# Side-chain requirements of a helical minibinder against YdeO

## The starting interface

The starting design was a 67-residue minibinder that laid two helices against YdeO, an HTH-type transcriptional regulator from Escherichia coli O6:H1. All structures and binding outcomes described here were computed, and none was measured.

Target sequence: MSLVCSVIFIHHAFNANILYKDYAFSDGEILMVDNAVRTHFEPYERHFKEIGFNENTIKKYLQCTNIQTVTVPVPAKFLRASNVPTGLLNEMIAYLNSEERNHHNFSELLLFSCLSIFAACKGFITLLTNGVLSVSGKVRNIVNMKLAHPWKLKDICDCLYISESLLKKKLKQEQTTFSQILLDARMQHAKNLIRVEGSVNKIAEQCGYASTSYFIYAFRKHFGNSPKRVSKEYRCQRRTGMNTDNTMNALAI

Starting binder sequence: DLREEVRRIAFRFLAETFEELIEFYREEGDERLKRLAKKLFSYARRRFGRIFRDDELVREFEEFLRR

Modelled complex:
Amino acid sequence: MSLVCSVIFIHHAFNANILYKDYAFSDGEILMVDNAVRTHFEPYERHFKEIGFNENTIKKYLQCTNIQTVTVPVPAKFLRASNVPTGLLNEMIAYLNSEERNHHNFSELLLFSCLSIFAACKGFITLLTNGVLSVSGKVRNIVNMKLAHPWKLKDICDCLYISESLLKKKLKQEQTTFSQILLDARMQHAKNLIRVEGSVNKIAEQCGYASTSYFIYAFRKHFGNSPKRVSKEYRCQRRTGMNTDNTMNALAI
Amino acid sequence: DLREEVRRIAFRFLAETFEELIEFYREEGDERLKRLAKKLFSYARRRFGRIFRDDELVREFEEFLRR
């Protein structure tokens, strides 16, 4: 069962390069760390104590709380917690790390209480909900930030802090590729834009296509019809009786 | 509000945790459980003020902590 995130309690200060940035961490700081970047903290394990949260625990917590996801496409990979009870968390860590296994139902409640302490921290819910997303879901969130951007596989790897070989392996296991995810996201965006934008040239540009001709080809291949034909069909359906405004007007007469 | 509903549910988890802490402490006498219970109570009182004051567990917490 794989970890989703960890709470890290720092009890000995250190300076580190984490995620290609320099940080100074002080005694008494508490972090919440996405598992994707946990390995960047491994050289400093002697400086902190940790509570790990597996996927099952996070999913149960989200279900029990009925939390609807409010996702930021690329949430922070670690958070510096503030206004949290360090003494309480230290005692929770000590208990959870003990060999007291005959209290395993209580251990789950304690983990949920730990998560609940962070519930008011900015970025906590988005880190949790993103952490249980599939790898393809994470990639989709990243490209949706700016679909016209010339995304490359390396950009995705930098955002997710994993190697290209690992990313390709995980996406293959989910029966997709980076190129397919980007194509799907751009095509869905194009379909939405057709409802409000009449210029195929502008739609192509807003979806990251330098060639309008290639955009039209890709759109037709993906949806079975050209952008112009899909736009015409949408407007036709609105005029032939699927339009509730026409039904209401007919009754008013 | 989503944040307010999350806070109410968070309080319920803390309250359930306290109840289990009291039960296990009474069974085993592990002083770590009593320390954890005291810190949990202090946190809940500070964080959930109005919700905490209205909850019937306040009297139970105070009685446990006097020991």
């Amino acid at each position: 069962m794989s970890l989703v995130c960890s709470v890290i309690f720092i009890h000995h200060a250190f300076n580190a390069n984490i995620l290609y940035k320099d940080y100074a961490f002080s005694d008494g700081e508490i972090l919440m760390v996405d598992n994707a970047v946990r390995t960047h903290f491994e050289p400093y394990e002697r400086h902190f104590k940790e509570i790990g949260f597996n996927e099952n625990t996070i999913k149960k917590y989200l279900q029990c709380t009925n939390i609807q996801t409010v996702t930021v496409p690329v949430p922070a990979k670690f958070l510096r917690a503030s206004n949290v009870p360090t003494g309480l968390l230290n005692e929770m860590i000590a208990y959870l790390n003990s060999e007291e296994r005959n209290h395993h139902n209580f251990s789950e409640l304690l983990l949920f209480s730990c998560l609940s302490i962070f519930a008011a921290c900015k970025g906590f819910i988005t880190l949790l909900t993103n952490g249980v997303l599939s790898v393809s879901g994470k990639v989709r969130n990243i490209v949706n930030m700016k679909l016209a951007h010339p995304w490359k596989l390396k950009d995705i790897c930098d955002c997710l802090y994993i190697s290209e070989s690992l990313l390709k392996k995980k996406l293959k296991q989910e029966q997709t590729t980076f190129s397919q995810i980007l194509l799907d996201a751009r095509m869905q965006h194009a379909k939405n834009l057709i409802r409000v934008e009449g210029s195929v040239n502008k739609i192509a540009e807003q979806c990251g296509y330098a060639s309008t001709s290639y955009f039209i080809y890709a759109f037709r291949k993906h949806f079975g019809n050209s952008p112009k034909r899909v736009s015409k069909e949408y407007r036709c359906q609105r005029r032939t009786g699927m339009n509730t405004d026409n039904t209401m007007n007919a009754l008013a007469i | 509000d989503l944040r307010e509903e999350v806070r109410r549910i968070a309080f319920r988890f803390l309250a359930e945790t306290f109840e289990e802490l009291i039960e296990f402490y009474r069974e085993e006498g592990d002083e770590r459980l009593k320390r954890l219970a005291k810190k949990l109570f202090s946190y809940a009182r500070r964080r959930f003020g109005r919700i905490f004051r209205d909850d019937e567990l306040v009297r139970e917490f105070e009685e446990f902590l006097r020991r």

Binder helix 1 ran from target I67 to H103. Along it, binder F13 rested on target Y61, C64 and F112, binder T17 hydrogen-bonded to target S113 and the L109 backbone, and binder E20, L21 and F24 covered target F106. On helix 2, binder L36, L40 and Y43 met a largely nonpolar surface that included target P85, L88, L110 and I117, while binder R35 and K39 formed salt bridges with target E91.

Each candidate was built on the best design so far, the incumbent, and compared with it. Mutations always refer to the binder.

## Helix 2 and the interface margins

With the starting design as the baseline, R35E and L36F sharply lowered predicted affinity. Binder R35 had paired with target E91, and binder L36 had lain against target E91 and L110. The candidate could not be placed reliably. Glutamate may have turned attraction into repulsion, and the rigid ring may have fitted poorly, but these effects were not separated.

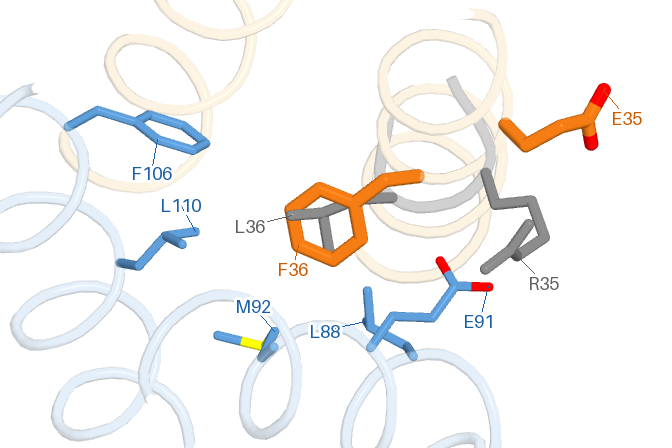
L36F and R35E are shown near target L88, E91 and L110, with old side chains in gray, new ones in orange and target residues in blue. Only one of the repeated predictions is pictured each time, with dashes for its possible hydrogen bonds; the text follows the consensus of the predictions, so the two can differ.

With L2E and R47E, the binder was predicted to hold the target about as firmly as before. Binder L2 had grazed target I67 and V70, and binder R47 had grazed target A120. The glutamates made similarly faint contacts, with target I67 and N83 respectively, suggesting that little rested on either original side chain. The incumbent was kept.

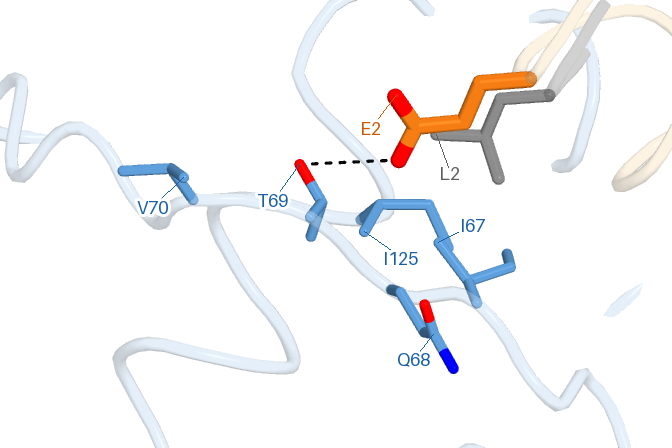
L2E is shown near target I67, V70 and I125.

In silico, the affinity of the R7E/R47H candidate declined relative to the incumbent. Binder R7, on helix 1, and R47, on helix 2, had each only brushed target A120, yet replacing them left no dependable model of the complex. Such marginal contacts did not explain the decline.

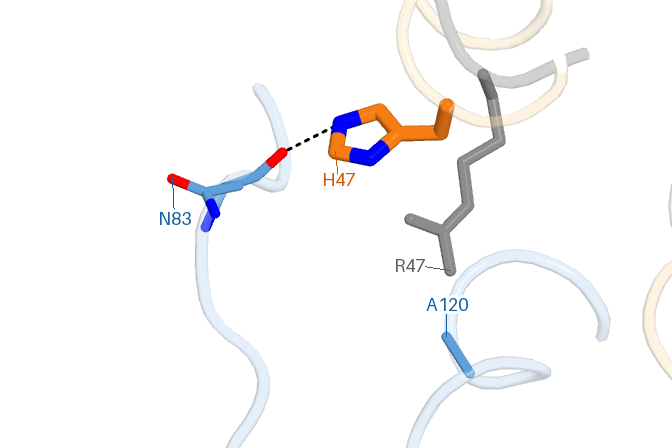
R47H is shown near target N83 and A120.

Against the same baseline, L40W and Y43F greatly reduced computed affinity. Binder L40 had contacted target L88, and binder Y43 had covered target P85, L88 and I117. No convincing binding mode emerged. Tryptophan may have been too large for the space beside target L88, or the tyrosine hydroxyl may have mattered.

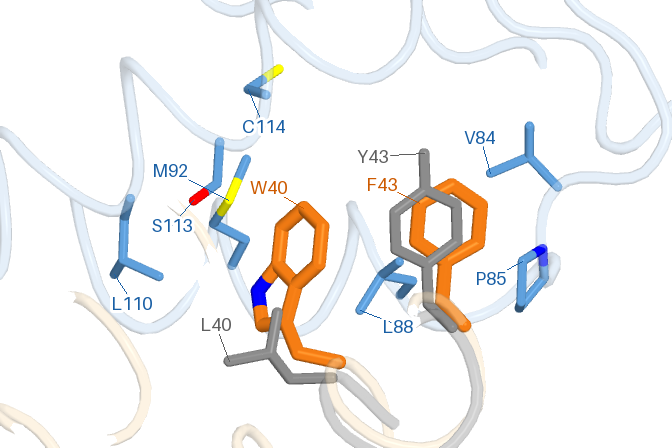
Y43F and L40W are shown near target V84, P85 and L88.

## Contacts along both helices

With F24M and L36M, the binder held the target more firmly in the prediction. On helix 1, M24 kept the contacts of phenylalanine with target H103 and F106. On helix 2, M36 stayed against target E91 but traded L110 for M92 and Y95, and binder R35 gained packing against target E91. Flexible, unbranched methionine may have followed this surface better, although neither mutation was tested alone. Both were carried forward in the new incumbent.

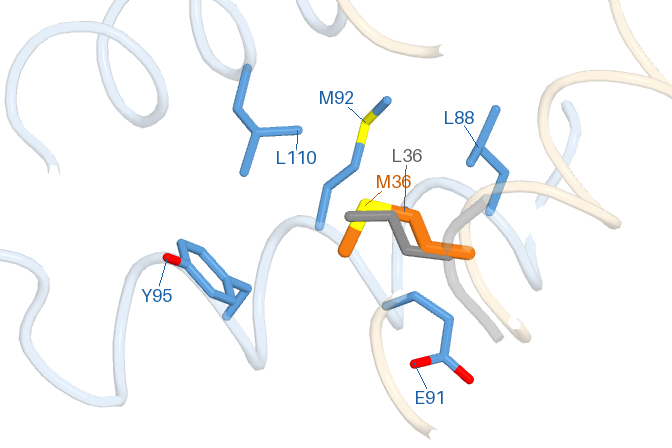
L36M is shown near target E91, M92, Y95 and L110.

The modelled affinity of the I9Q/Y43N candidate fell far below that of the incumbent, and its position on the target was uncertain. Binder I9 had lain against target T65. At binder position 43, a short polar amide probably could not replace the broad ring that had covered target P85, L88 and I117.

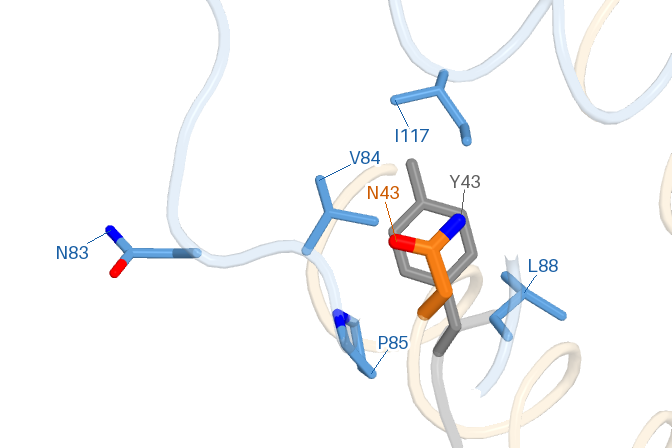
Y43N is shown near target P85, L88 and I117.

Relative to the incumbent, E20L and Y43V lowered predicted affinity steeply, again without a trustworthy pose. Binder E20 had rested on target F106. Valine kept binder position 43 nonpolar but was much shorter than tyrosine. Every replacement of Y43 had now accompanied a large loss, suggesting a need for both ring and hydroxyl, though a second mutation was always present.

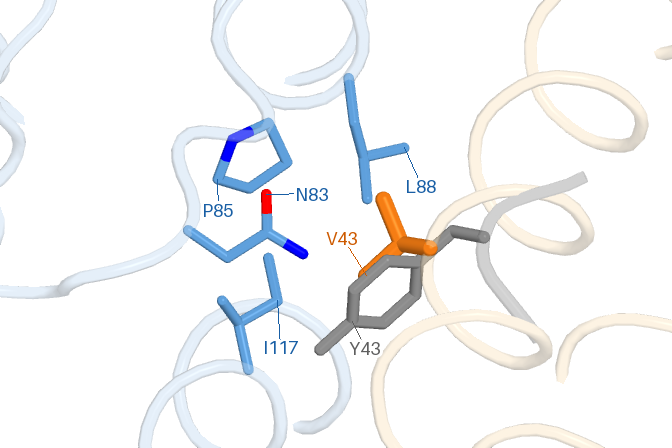
Y43V is shown near target P85, L88 and I117.

With F13D and L40W, the binder was expected to hold the target far less firmly, and no reliable complex was obtained. Binder F13 had nestled among target Y61, C64 and F112, where aspartate would place a charge against largely nonpolar groups. Tryptophan again replaced the leucine facing target L88, so either mutation could have been responsible.

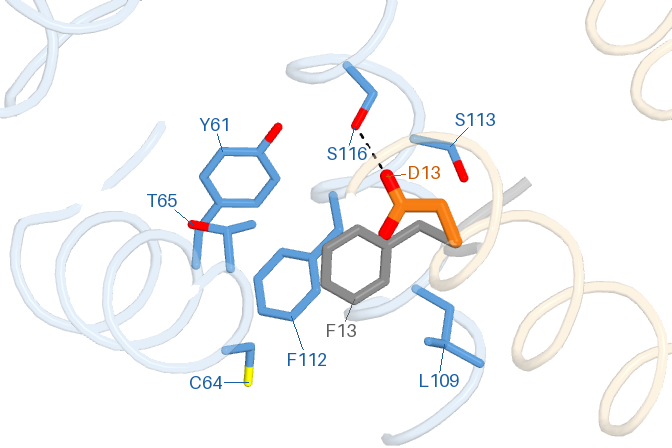
F13D is shown near target Y61, C64 and F112.

In silico, affinity declined markedly for the R32S/M36Y candidate, whose placement was unresolved. On helix 2, binder R32 had only skimmed target E91, whereas M36 had contacted target E91, M92 and Y95. Together with the earlier L36F candidate, this suggested that binder position 36 accommodated aromatic rings poorly, although losing a positive charge near target E91 may have contributed both times.

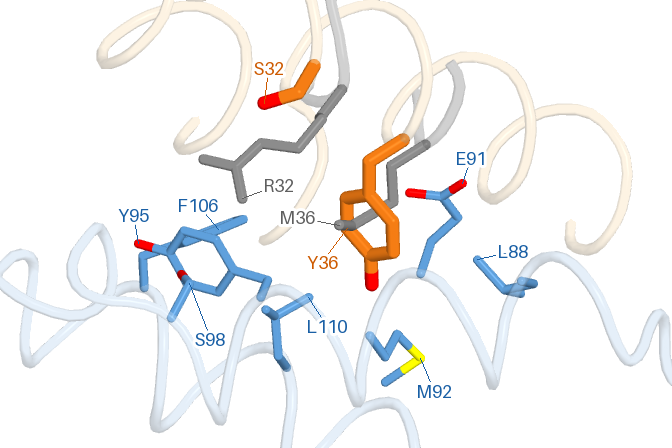
M36Y and R32S are shown near target E91, M92 and Y95.

Compared with the incumbent, E20I and R47I caused a large drop in computed affinity. Binder I20 retained target F106 and added L109, while I47 kept only a faint contact with target N83, one of the residues that arginine had brushed. Binder R35 lost its packing against target E91. These modest changes did not account for so large a drop, but added nonpolar contact was evidently no guarantee of improvement.

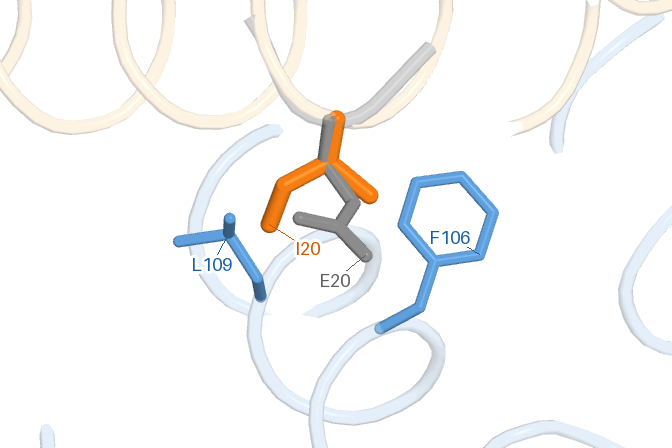
E20I is shown near target F106 and L109.

## Helix 1 and its neighbors on helix 2

With L14F and R47N, the modelled binder held the target more firmly. Binder L14 had contacted target S113, and the larger ring extended to S116 as well. Binder N47 hydrogen-bonded to target N83, which arginine had merely brushed, and binder M36 gained contact with target L110. Fuller packing, the new hydrogen bond or both could have helped. The candidate became the incumbent.

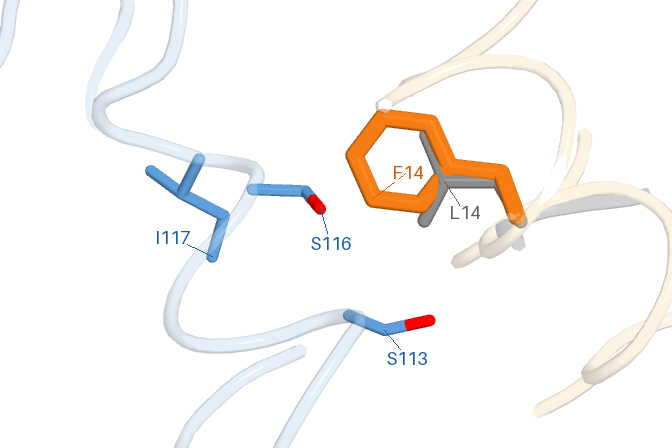
L14F is shown near target S113, S116 and I117.

The predicted affinity of the T17G/E28A candidate declined severely, and no credible pose was found. Binder T17 had touched target F106 and hydrogen-bonded to S113 and the L109 backbone, while binder E28 had hydrogen-bonded to target H103. Neither replacement could make those side-chain bonds, and glycine may also have destabilized helix 1.

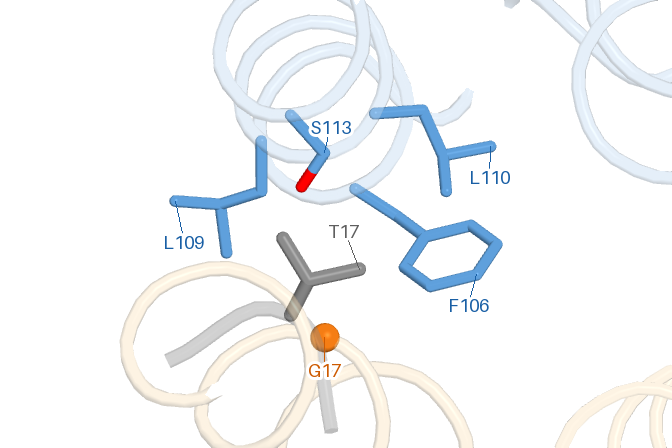
T17G is shown near target F106, L109 and S113.

With the incumbent as the baseline, T17V and M36K greatly lowered expected affinity, leaving the binding mode undetermined. Valine matched the shape of binder T17 but, like glycine, lacked a hydroxyl for target S113. Lysine at binder position 36 introduced a charge that, despite the nearby target E91, may have been ill suited to target M92, Y95 and L110.

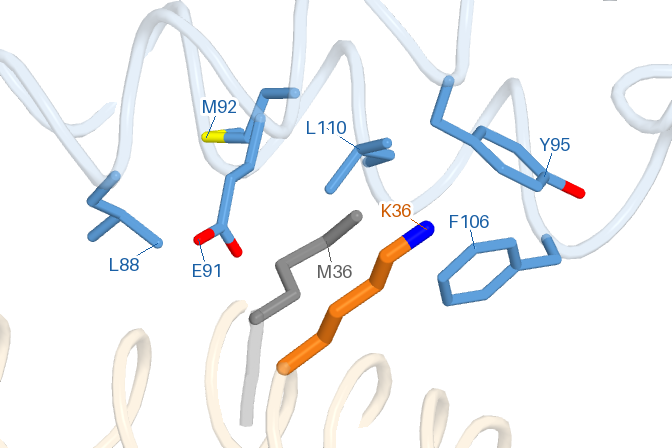
M36K is shown near target E91, M92, Y95 and L110.

With I9Q and L33F, the binder was computed to hold the target more firmly. Binder Q9 kept the contact with target T65 and also reached C64. On helix 2, F33 lay against target Y95 as leucine had, possibly benefiting from ring-to-ring packing. Binder T17 exchanged its hydrogen bond to the target L109 backbone for packing against that residue. Both mutations entered the incumbent, with their shares of the gain unknown. Tolerance of Q9 here pointed to Y43N as the likelier cause of the earlier I9Q/Y43N loss.

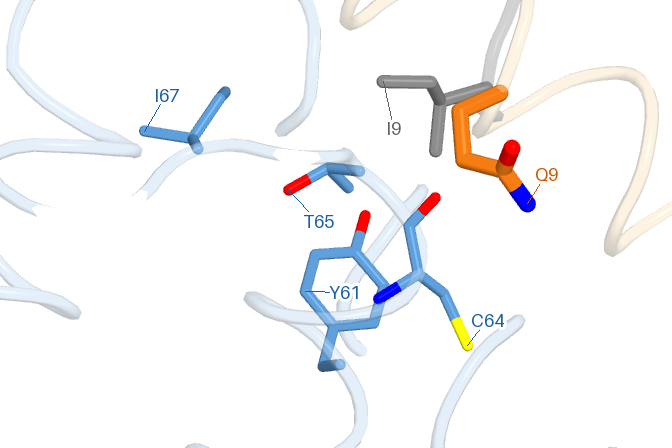
I9Q is shown near target C64 and T65.

In silico, the affinity of the F14W/E16M candidate declined relative to the incumbent. Binder F14 had by then covered target S113, S116 and I117. Tryptophan kept S113, hydrogen-bonded to its backbone and reached target L88, but gave up S116 and I117. Binder M16 contacted target L109 as glutamate had.

Elsewhere, binder F13 lost its backbone hydrogen bond to target S113, and binder T17 lost packing against target F106 and L109 while regaining the L109 backbone bond. Binder V6 gained target I67. The bulkier indole may have shifted helix 1 enough to outweigh the new contacts.

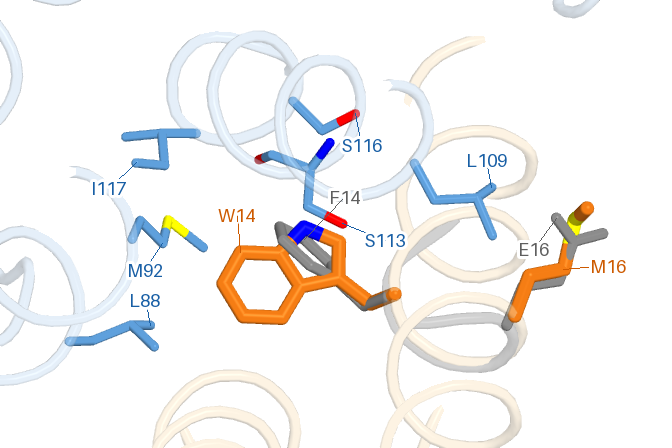
F14W and E16M are shown near target L88, L109, S113 and S116.

Against the incumbent, E5R and V6I kept predicted affinity near baseline. Binder E5 had grazed target T65, whereas R5 hydrogen-bonded to the target N66 backbone. Binder I6 kept the contacts of valine with target A119, F124 and I125 and added I67, and binder R3 gained a hydrogen bond to the target A120 backbone. These additions brought no clear benefit, perhaps because they lay at the edge of the interface, and the incumbent was retained.

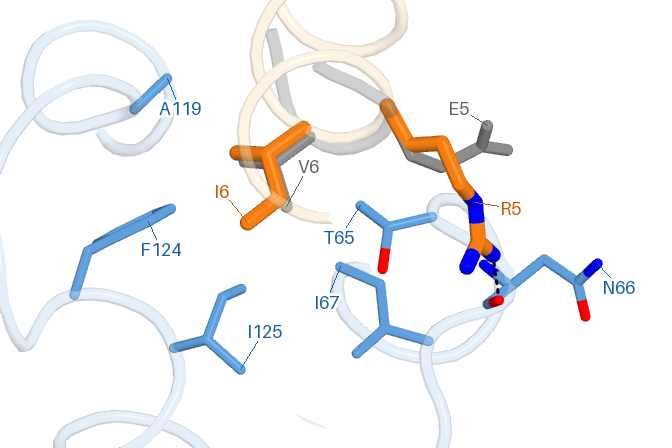
V6I and E5R are shown near target N66, I67, A119 and F124.

## What the YdeO surface favored

The best design overall carried I9Q, L14F, F24M, L33F, L36M and R47N. Its predicted binding was far stronger than that of the starting design, and its interface was modelled with confidence.

Final binder sequence: DLREEVRRQAFRFFAETFEELIEMYREEGDERFKRMAKKLFSYARRNFGRIFRDDELVREFEEFLRR

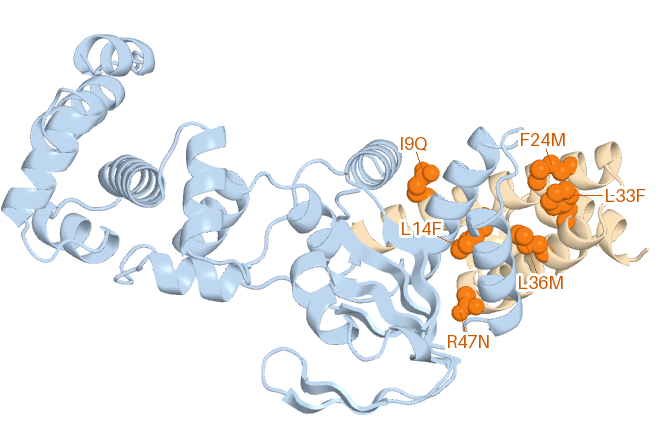
The final complex is shown with the target in pale blue, the binder in pale orange and side chains that differ from the start as orange spheres.

On binder helix 1, the predictions favored aromatic F13 against target Y61, C64 and F112, phenylalanine at 14 over target S113, S116 and I117, and a hydroxyl at 17 for target S113. Binder E20, L21 and M24 covered target F106, E28 hydrogen-bonded to target H103, and polar Q9 was compatible with target C64 and T65.

On binder helix 2, they favored F33 against target Y95, flexible methionine at 36, leucine at 40 against target L88, and tyrosine at 43, which in the final model covered target V84, P85 and L88 and hydrogen-bonded to the I117 backbone. Positive binder side chains complemented the acidic target residues, with R35 and K39 meeting E91 and R32 meeting E100. Some contacts were less secure: the final model showed neither the bond from binder N47 to target N83 nor the packing of binder M36 on target M92, Y95 and L110.

The predictions disfavored candidates with charge at binder positions 13 or 36, glutamate at 35, rings at 36, tryptophan at 14 or 40, branched nonpolar residues at 20, or replacements of T17 or Y43. Because mutations always came in pairs, each of these preferences remained an inference.